# Side-chain changes in a minibinder against a bacterial DUF2277 domain-containing protein

Target, a DUF2277 domain-containing protein: MCRNIHTLHNFEPAATSDEVHAAALQYVRKIAGTTKPSKANQEAFDHAVHEIAHLTQHLLDDLVATVPPKNREEEAEKARARAIKSGRYAAA

Starting minibinder: SEAQLREAREVVVLLREALAVIEDPGVSAEDVEEVYRGVSRRAKRFLNTVNVEYPDDPELQRNAEEVQRLARQVRRAYWARMRAEARRAQ

Co-folded model of the target and the binder:
């Protein structure tokens, strides 16, 4: 079950700080090769997650769009509909 | 439109004020962060509106270019300050 970091830019509602932090955490886990660092590496790991989240949040604040934002609920409905067609998700 | 020209003028003022705040060593890092993020989001909203709803309005496009120029200047100042603060914390 490999979960890629998904696009956060140009959605309504806008990406939350929790979503940005989760993306940063996923990136750092991937690069570090672990979901849980050793005690010796904990501070370096947490610092990297924090700095990447901070930078990513500023990137999202600065990026400009040329098309209307995607609606988060509508995109979730589209994803559910595709899963139903593929037989992986029941409508109920 | 007249409302978007008014917004452009206000955003320019806010960006210039943000630059002054960021460059003032007497302003706390927390206040600098709040000011920078606030003006960045407002500039982004204006630019997105102009790009999506008024792509062929030459006056609004000229204002958008000015906002983008000032926003780059503010961003540059912000990160220069962050680098300086990181060095002092080392």
């Amino acid at each position: 079950m490999c979960r890629n970091i998904h696009t956060l830019h140009n959605f309504e509602p806008a990406a939350t700080s929790d979503e940005v932090h989760a993306a940063a955490l996923q990136y750092v886990r991937k690069i570090a090769g672990t979901t849980k660092p050793s005690k010796a590496n904990q501070e370096a790991f947490d610092h990297a997650v924090h700095e990447i989240a901070h930078l990513t949040q500023h990137l999202l604040d600065d990026l400009v769009a040329t098309v209307p934002p995607k609606n988060r609920e509508e995109e979730a409905e589209k994803a559910r509909a595709r899963a139903i067609k593929s037989g992986r998700y029941a409508a109920a | 439109s007249e409302a978007q020209l008014r917004e452009a003028r206000e955003v320019v003022v806010l960006l210039r004020e943000a630059l002054a705040v960021i460059e003032d060593p007497g302003v706390s890092a927390e206040d600098v962060e709040e000011v920078y993020r606030g003006v960045s989001r407002r500039a982004k909203r204006f630019l997105n509106t102009v790009n999506v709803e008024y792509p062929d309005d030459p006056e609004l496009q000229r204002n958008a270019e000015e906002v983008q120029r000032l926003a780059r200047q503010v961003r540059r100042a912000y990160w220069a300050r962050m680098r300086a603060e990181a060095r002092r914390a080392q």

None of these binders was made or assayed; all structures and binding effects are predictions.

## The middle of helix 2 and the binder's periphery

The first candidate, Lys44→Arg, was predicted to be affinity-lowering. In the parent sequence, the binder's Lys44 hydrogen-bonded to the backbone of target Leu60 and Leu63 and rested against Asp61 and Leu63. Arginine kept the charge, yet the complex could not be modelled reliably, suggesting that its broad guanidinium group fitted less well than lysine's compact tip.

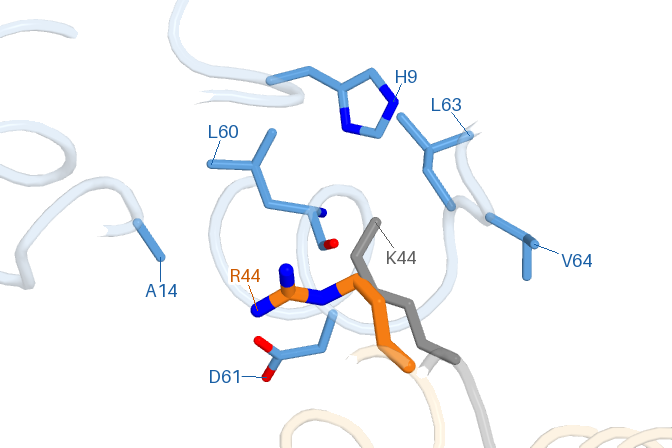
Lys44→Arg near target Leu60, Asp61 and Leu63, with the old side chain gray, the new one orange and target residues blue. Dashes in these pictures mark polar contacts in a single prediction; a bond that most other predictions lack is treated as absent in the text.

As far as predicted binding went, Lys44→Ile was detrimental. No dependable binding mode emerged. Isoleucine's short hydrocarbon side chain could not donate the hydrogen bonds that lysine made to the target backbone.

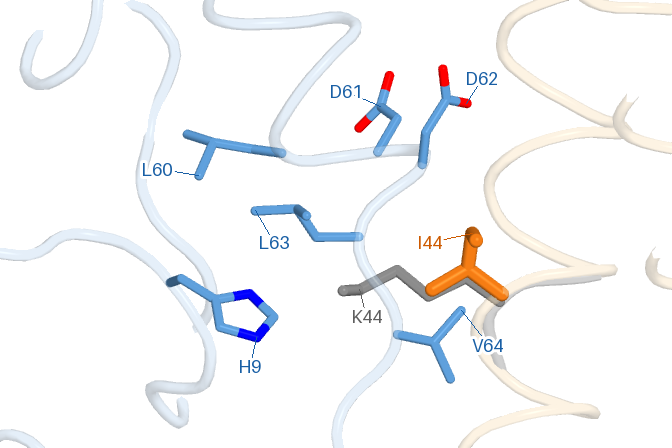
Lys44→Ile, overlaid on the parent's pose, near target Leu60, Asp61 and Leu63.

With Glu34→Ala and Arg72→Ala together, the modelled bond with the target was stronger than in the parent sequence. Neither binder position touched the target consistently before or after, so the contacts did not explain the gain, and neither change could be credited alone. This candidate became the parent sequence.

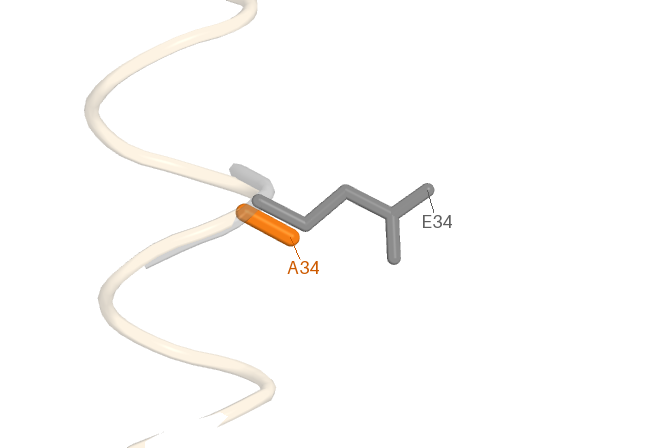
Glu34→Ala, with no target residue near enough to be drawn.

The Ser40→Gly candidate was predicted to be a far worse binder than the parent sequence. The binder's Ser40 had hydrogen-bonded to target Asp62, and without it the placement became uncertain. Glycine removed the hydroxyl and may also have loosened helix 2.

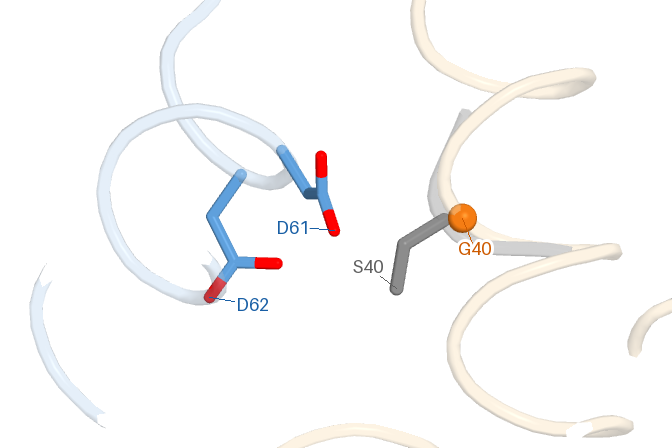
Ser40→Gly beside target Asp61 and Asp62.

## Contacts with the target's loop and histidines

As a result of Asn48→Asp and Tyr78→Phe, much predicted affinity was lost. The binder's Asn48 had lain against target Ala65 and hydrogen-bonded to its backbone, while Tyr78, on helix 3, had touched and hydrogen-bonded to target His54 and His58. Each change removed a hydrogen-bond donor, so either could have accounted for the lack of a convincing complex.

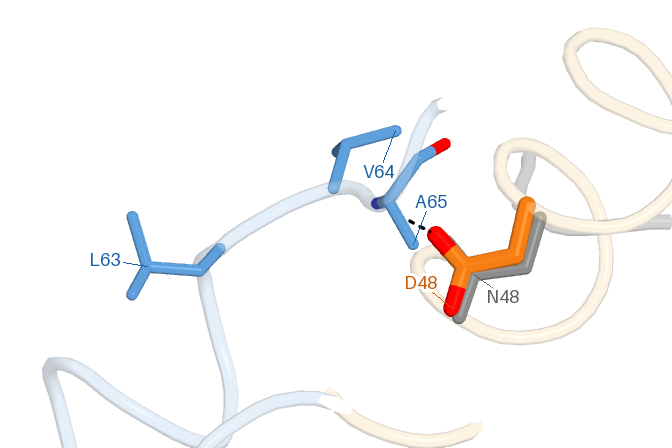
Asn48→Asp beside target Leu63, Val64 and Ala65.

The candidate combining Glu33→Met and Val52→Ala was computed to be strongly affinity-lowering. The binder's Glu33 had hydrogen-bonded to target His54 and His58, and Val52 had nestled against target Val67 and Pro68. Methionine lacked the carboxylate and alanine offered less nonpolar surface. The model found no settled arrangement, and this pair alone could not show which loss mattered.

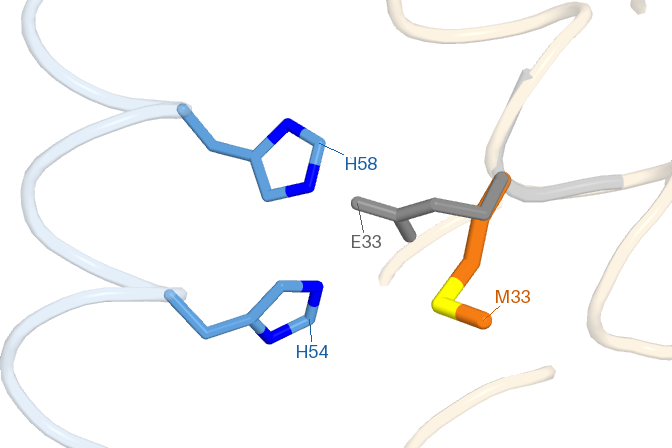
Glu33→Met, overlaid on the parent's pose, near target His54 and His58.

Lys44→Ile, now made in the current parent sequence, was highly detrimental to predicted binding. Again the binder could not be placed reliably, supporting the inference that lysine's hydrogen bonds to the backbone of target Leu60 and Leu63 helped anchor it.

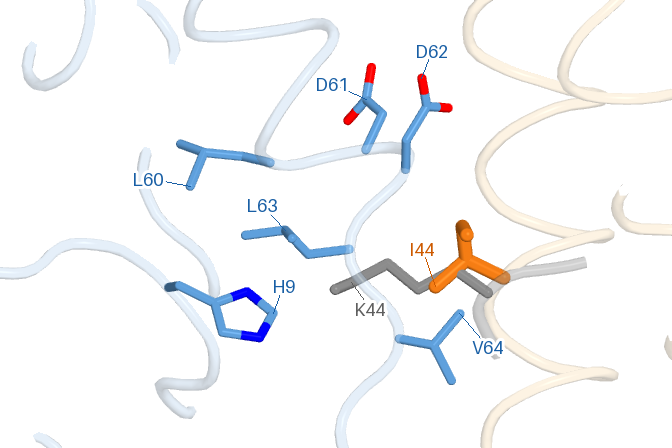
Lys44→Ile near target Leu60, Asp61 and Leu63.

In the Val52→Pro candidate, the expected bond was far weaker than in the parent sequence. No credible complex preserved valine's contact with target Val67 and Pro68. Although also nonpolar, proline has a different shape and no backbone NH, and it may have distorted helix 2.

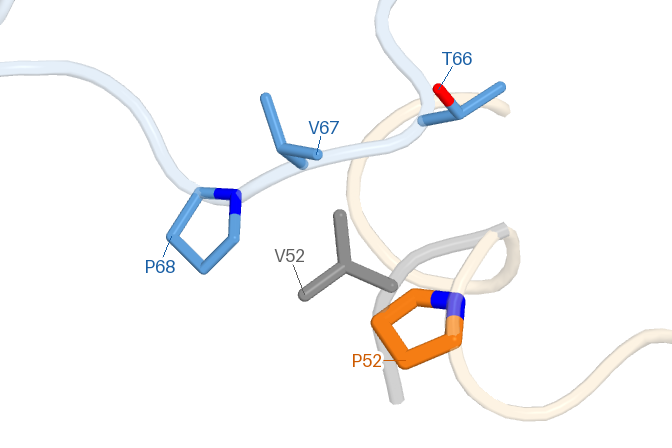
Val52→Pro, overlaid on the parent's pose, beside target Thr66, Val67 and Pro68.

Val52→Ala on its own gave a much worse predicted binder than the parent sequence. Its position on the target was likewise unresolved. Since alanine suits helices, the likelier cause was the loss of valine's two methyl groups against target Val67 and Pro68.

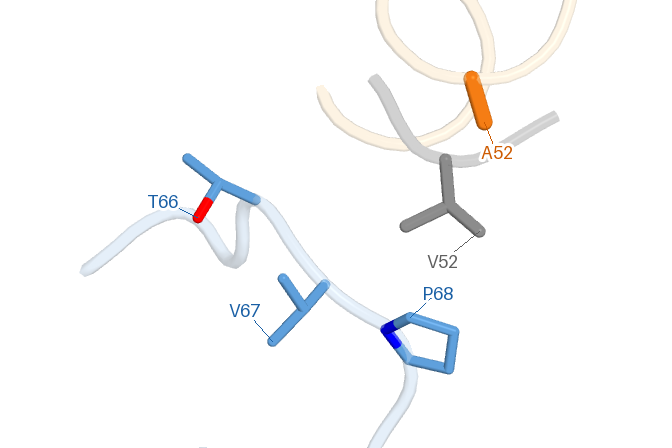
Val52→Ala beside target Thr66, Val67 and Pro68.

With Glu33→Phe, computed affinity fell sharply. An aromatic ring can stack on histidine, but it could not reproduce glutamate's hydrogen bonds to target His54 and His58, and no trustworthy binding mode appeared. The site seemed to need a polar partner.

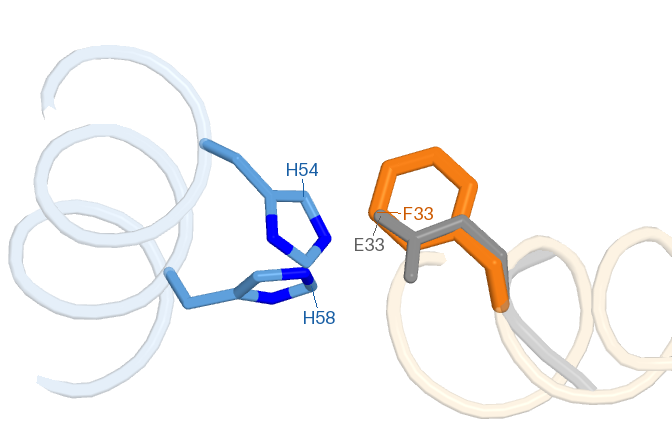
Glu33→Phe, overlaid on the parent's pose, near target His54 and His58.

Asn48→Thr was predicted to be affinity-enhancing. Like asparagine, the binder's new threonine lay against target Ala65 and hydrogen-bonded to its backbone. The unchanged contacts left the gain unexplained, though a smaller, less flexible side chain may have made the same bond at lower cost. This change was carried forward.

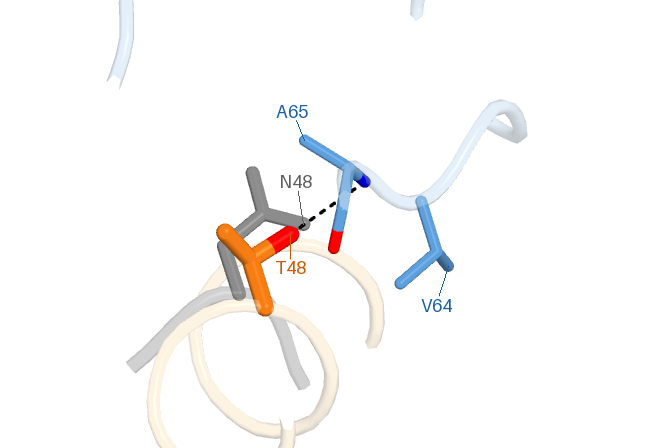
Asn48→Thr beside target Val64 and Ala65.

## Around the target's aspartates

For modelled binding, Arg37→Ala together with Ala43→Val was detrimental. The binder's Arg37 had stretched along target Gln57 and His58 and formed a salt bridge with Asp61, whereas alanine only grazed Asp61. Binder position 43 made no lasting contact with either side chain, and Lys44 gained a hydrogen bond to target His9. The lost arginine contacts were the likelier cause, although the changes were not separated.

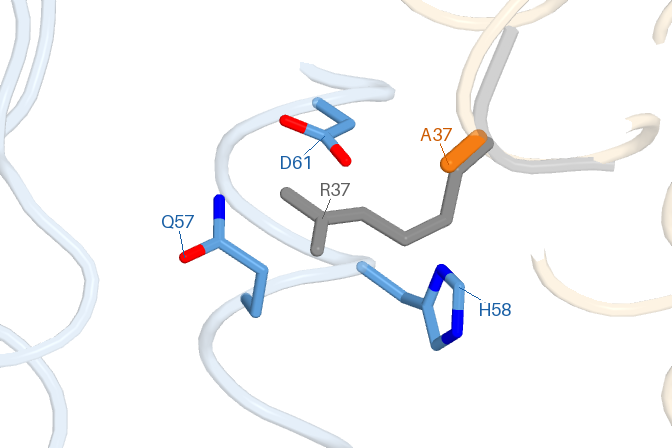
Arg37→Ala near target Gln57, His58 and Asp61.

In the Arg37→Trp candidate, the predicted bond was much weaker than in the parent sequence. Tryptophan supplied bulk but no charge to pair with target Asp61, and the complex became ill-defined. Position 37 appeared to need arginine's charge and flexible reach more than size alone.

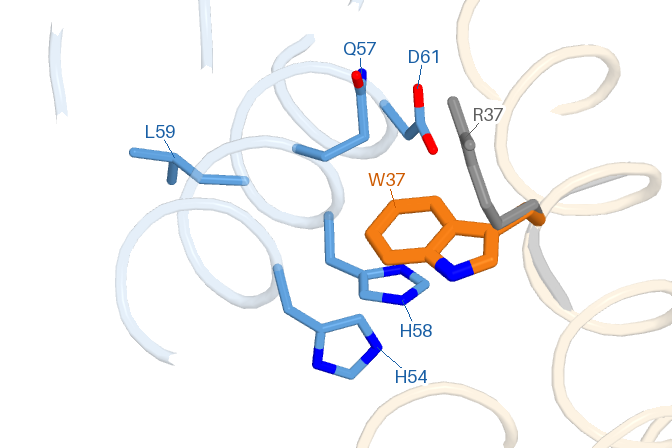
Arg37→Trp, overlaid on the parent's pose, near target Gln57, His58 and Asp61.

The Arg75→Glu candidate was expected to bind far worse than the parent sequence. The binder's Arg75, on helix 3, had only brushed target Asp62, yet reversing its charge left no reliable complex. Repulsion between carboxylates was a plausible reason, since charges act beyond direct contact.

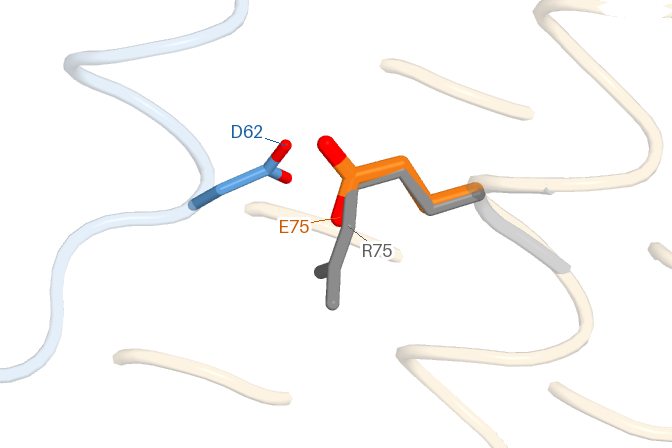
Arg75→Glu, overlaid on the parent's pose, near target Asp62.

Ser40→Tyr brought a large loss of predicted affinity. Tyrosine retained a hydroxyl but carried it on a long, rigid ring, probably too large to bond with target Asp62 as serine had. As with glycine, the binder found no clear seat, suggesting that both small size and a hydroxyl mattered.

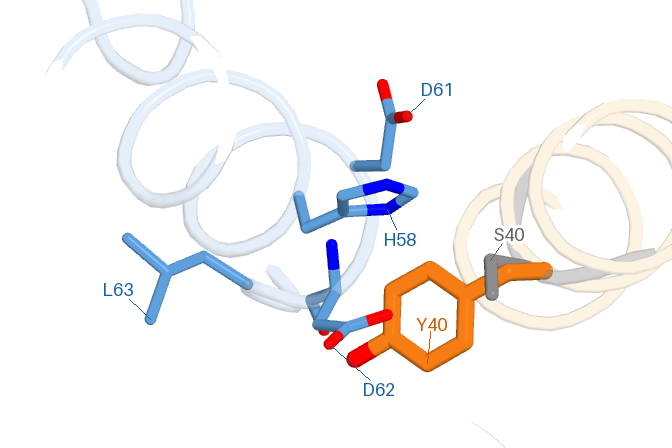
Ser40→Tyr, overlaid on the parent's pose, near target His58, Asp61 and Asp62.

Tyr36→Lys was computed to be strongly affinity-enhancing. The binder's tyrosine had leaned on target His58 and hydrogen-bonded to Asp62. Lysine kept the His58 contact, added a hydrogen bond to it and formed a salt bridge with Asp62. Elsewhere, binder Ser40, Asn51 and Arg75 settled against target Asp61, Thr66 and Asp62, respectively. A flexible, positive side chain apparently suited this acidic patch, and the candidate became the parent sequence.

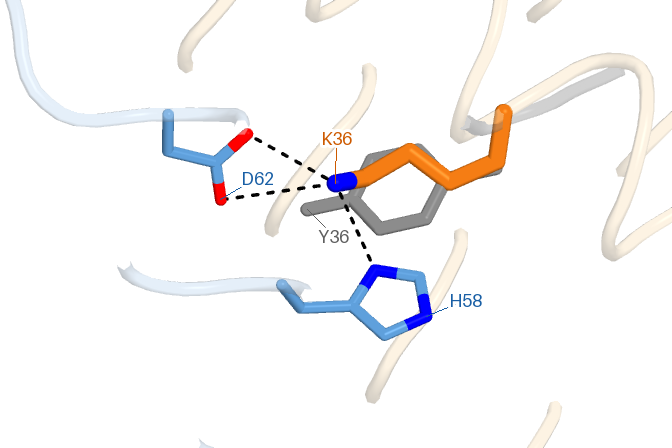
Tyr36→Lys beside target His58 and Asp62.

## Around the target's His54 and His58

As far as predicted binding went, Glu33→Arg was severely detrimental. Arginine touched target His54 but made neither of glutamate's hydrogen bonds to His54 and His58. The binder's Asn51 also lost contact with target Thr66, while Lys44 gained a hydrogen bond to target His9. Polarity alone seemed insufficient: the histidines apparently favored an acceptor here, and arginine is a donor.

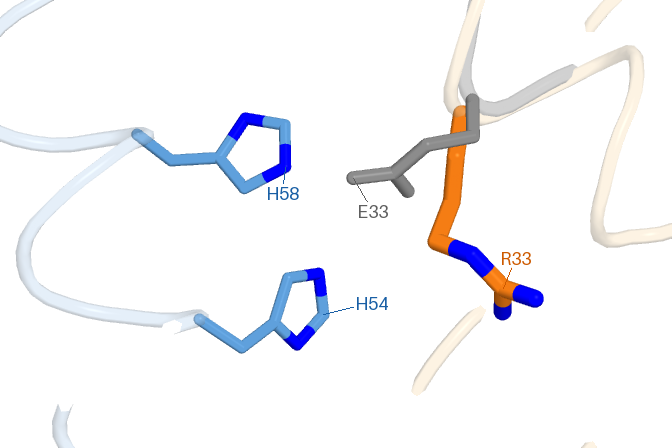
Glu33→Arg beside target His54 and His58.

With Lys36→Leu, the modelled bond was weaker than in the parent sequence. Leucine still rested on target His58 but lost the hydrogen bond to it and the salt bridge with Asp62, and the binder's Ser40 disengaged from both target aspartates. This pointed to lysine's charged tip as the source of its advantage.

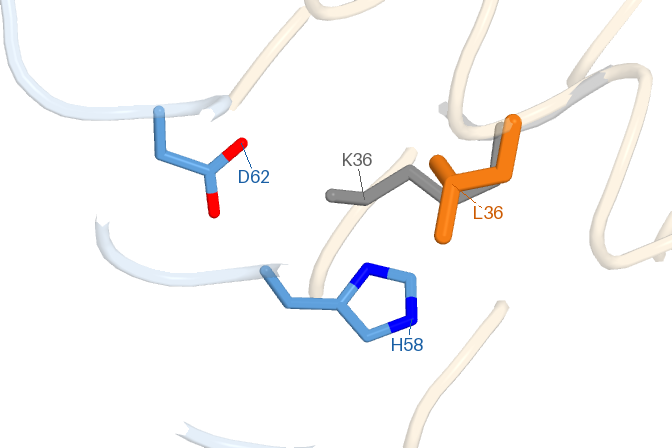
Lys36→Leu beside target His58 and Asp62.

The candidate with Glu33→Ala and Tyr78→Phe was a far worse predicted binder than the parent sequence. Both binder positions lost their hydrogen bonds to target His54 and His58. Alanine made no persistent contact, phenylalanine touched only His58, and the binder's Trp79 came away from His54. The polar network around the histidines seemed important, though the tyrosine hydroxyl's own share was never isolated.

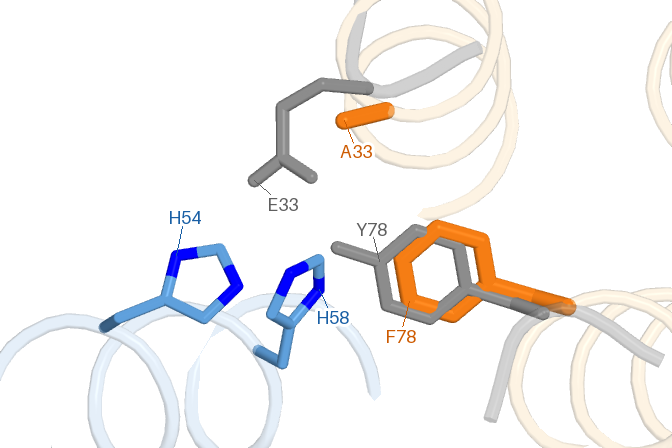
Tyr78→Phe and Glu33→Ala beside target His54 and His58.

## The interface as a whole

The best design carried Glu34→Ala, Tyr36→Lys, Asn48→Thr and Arg72→Ala. Its interface was modelled with confidence, and it was predicted to bind far better than the starting minibinder.

Its sequence: SEAQLREAREVVVLLREALAVIEDPGVSAEDVEAVKRGVSRRAKRFLTTVNVEYPDDPELQRNAEEVQRLAAQVRRAYWARMRAEARRAQ

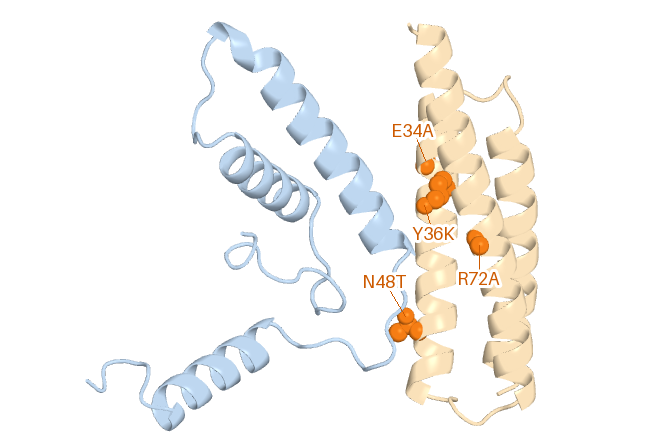
The final complex, with the target pale blue, the binder pale orange and side chains that differ from the start as orange spheres.

At the target's His54 and His58, the predictions favored an acceptor, glutamate, at binder position 33, with Tyr78 adding hydrogen bonds and Trp79 supplying aromatic packing. At the target's Asp61 and Asp62, they favored long, positive side chains, namely the binder's Lys36, Arg37 and Arg75, around a small hydroxyl at position 40. Binder Arg41 also formed a salt bridge with Asp61 but was never varied.

Along the target's loop, the predictions favored lysine at binder position 44 and threonine at 48 for backbone hydrogen bonds, and valine at 52 for nonpolar contact with target Val67 and Pro68. The binder's Leu47 and Asn51, both left unchanged, completed this stretch.

They disfavored nonpolar or positive residues at binder position 33, uncharged residues at 36 and 37, glycine or a bulky ring at 40, negative charge at 75, and alanine or proline at 52. At position 44, even arginine was a poor predicted substitute for lysine.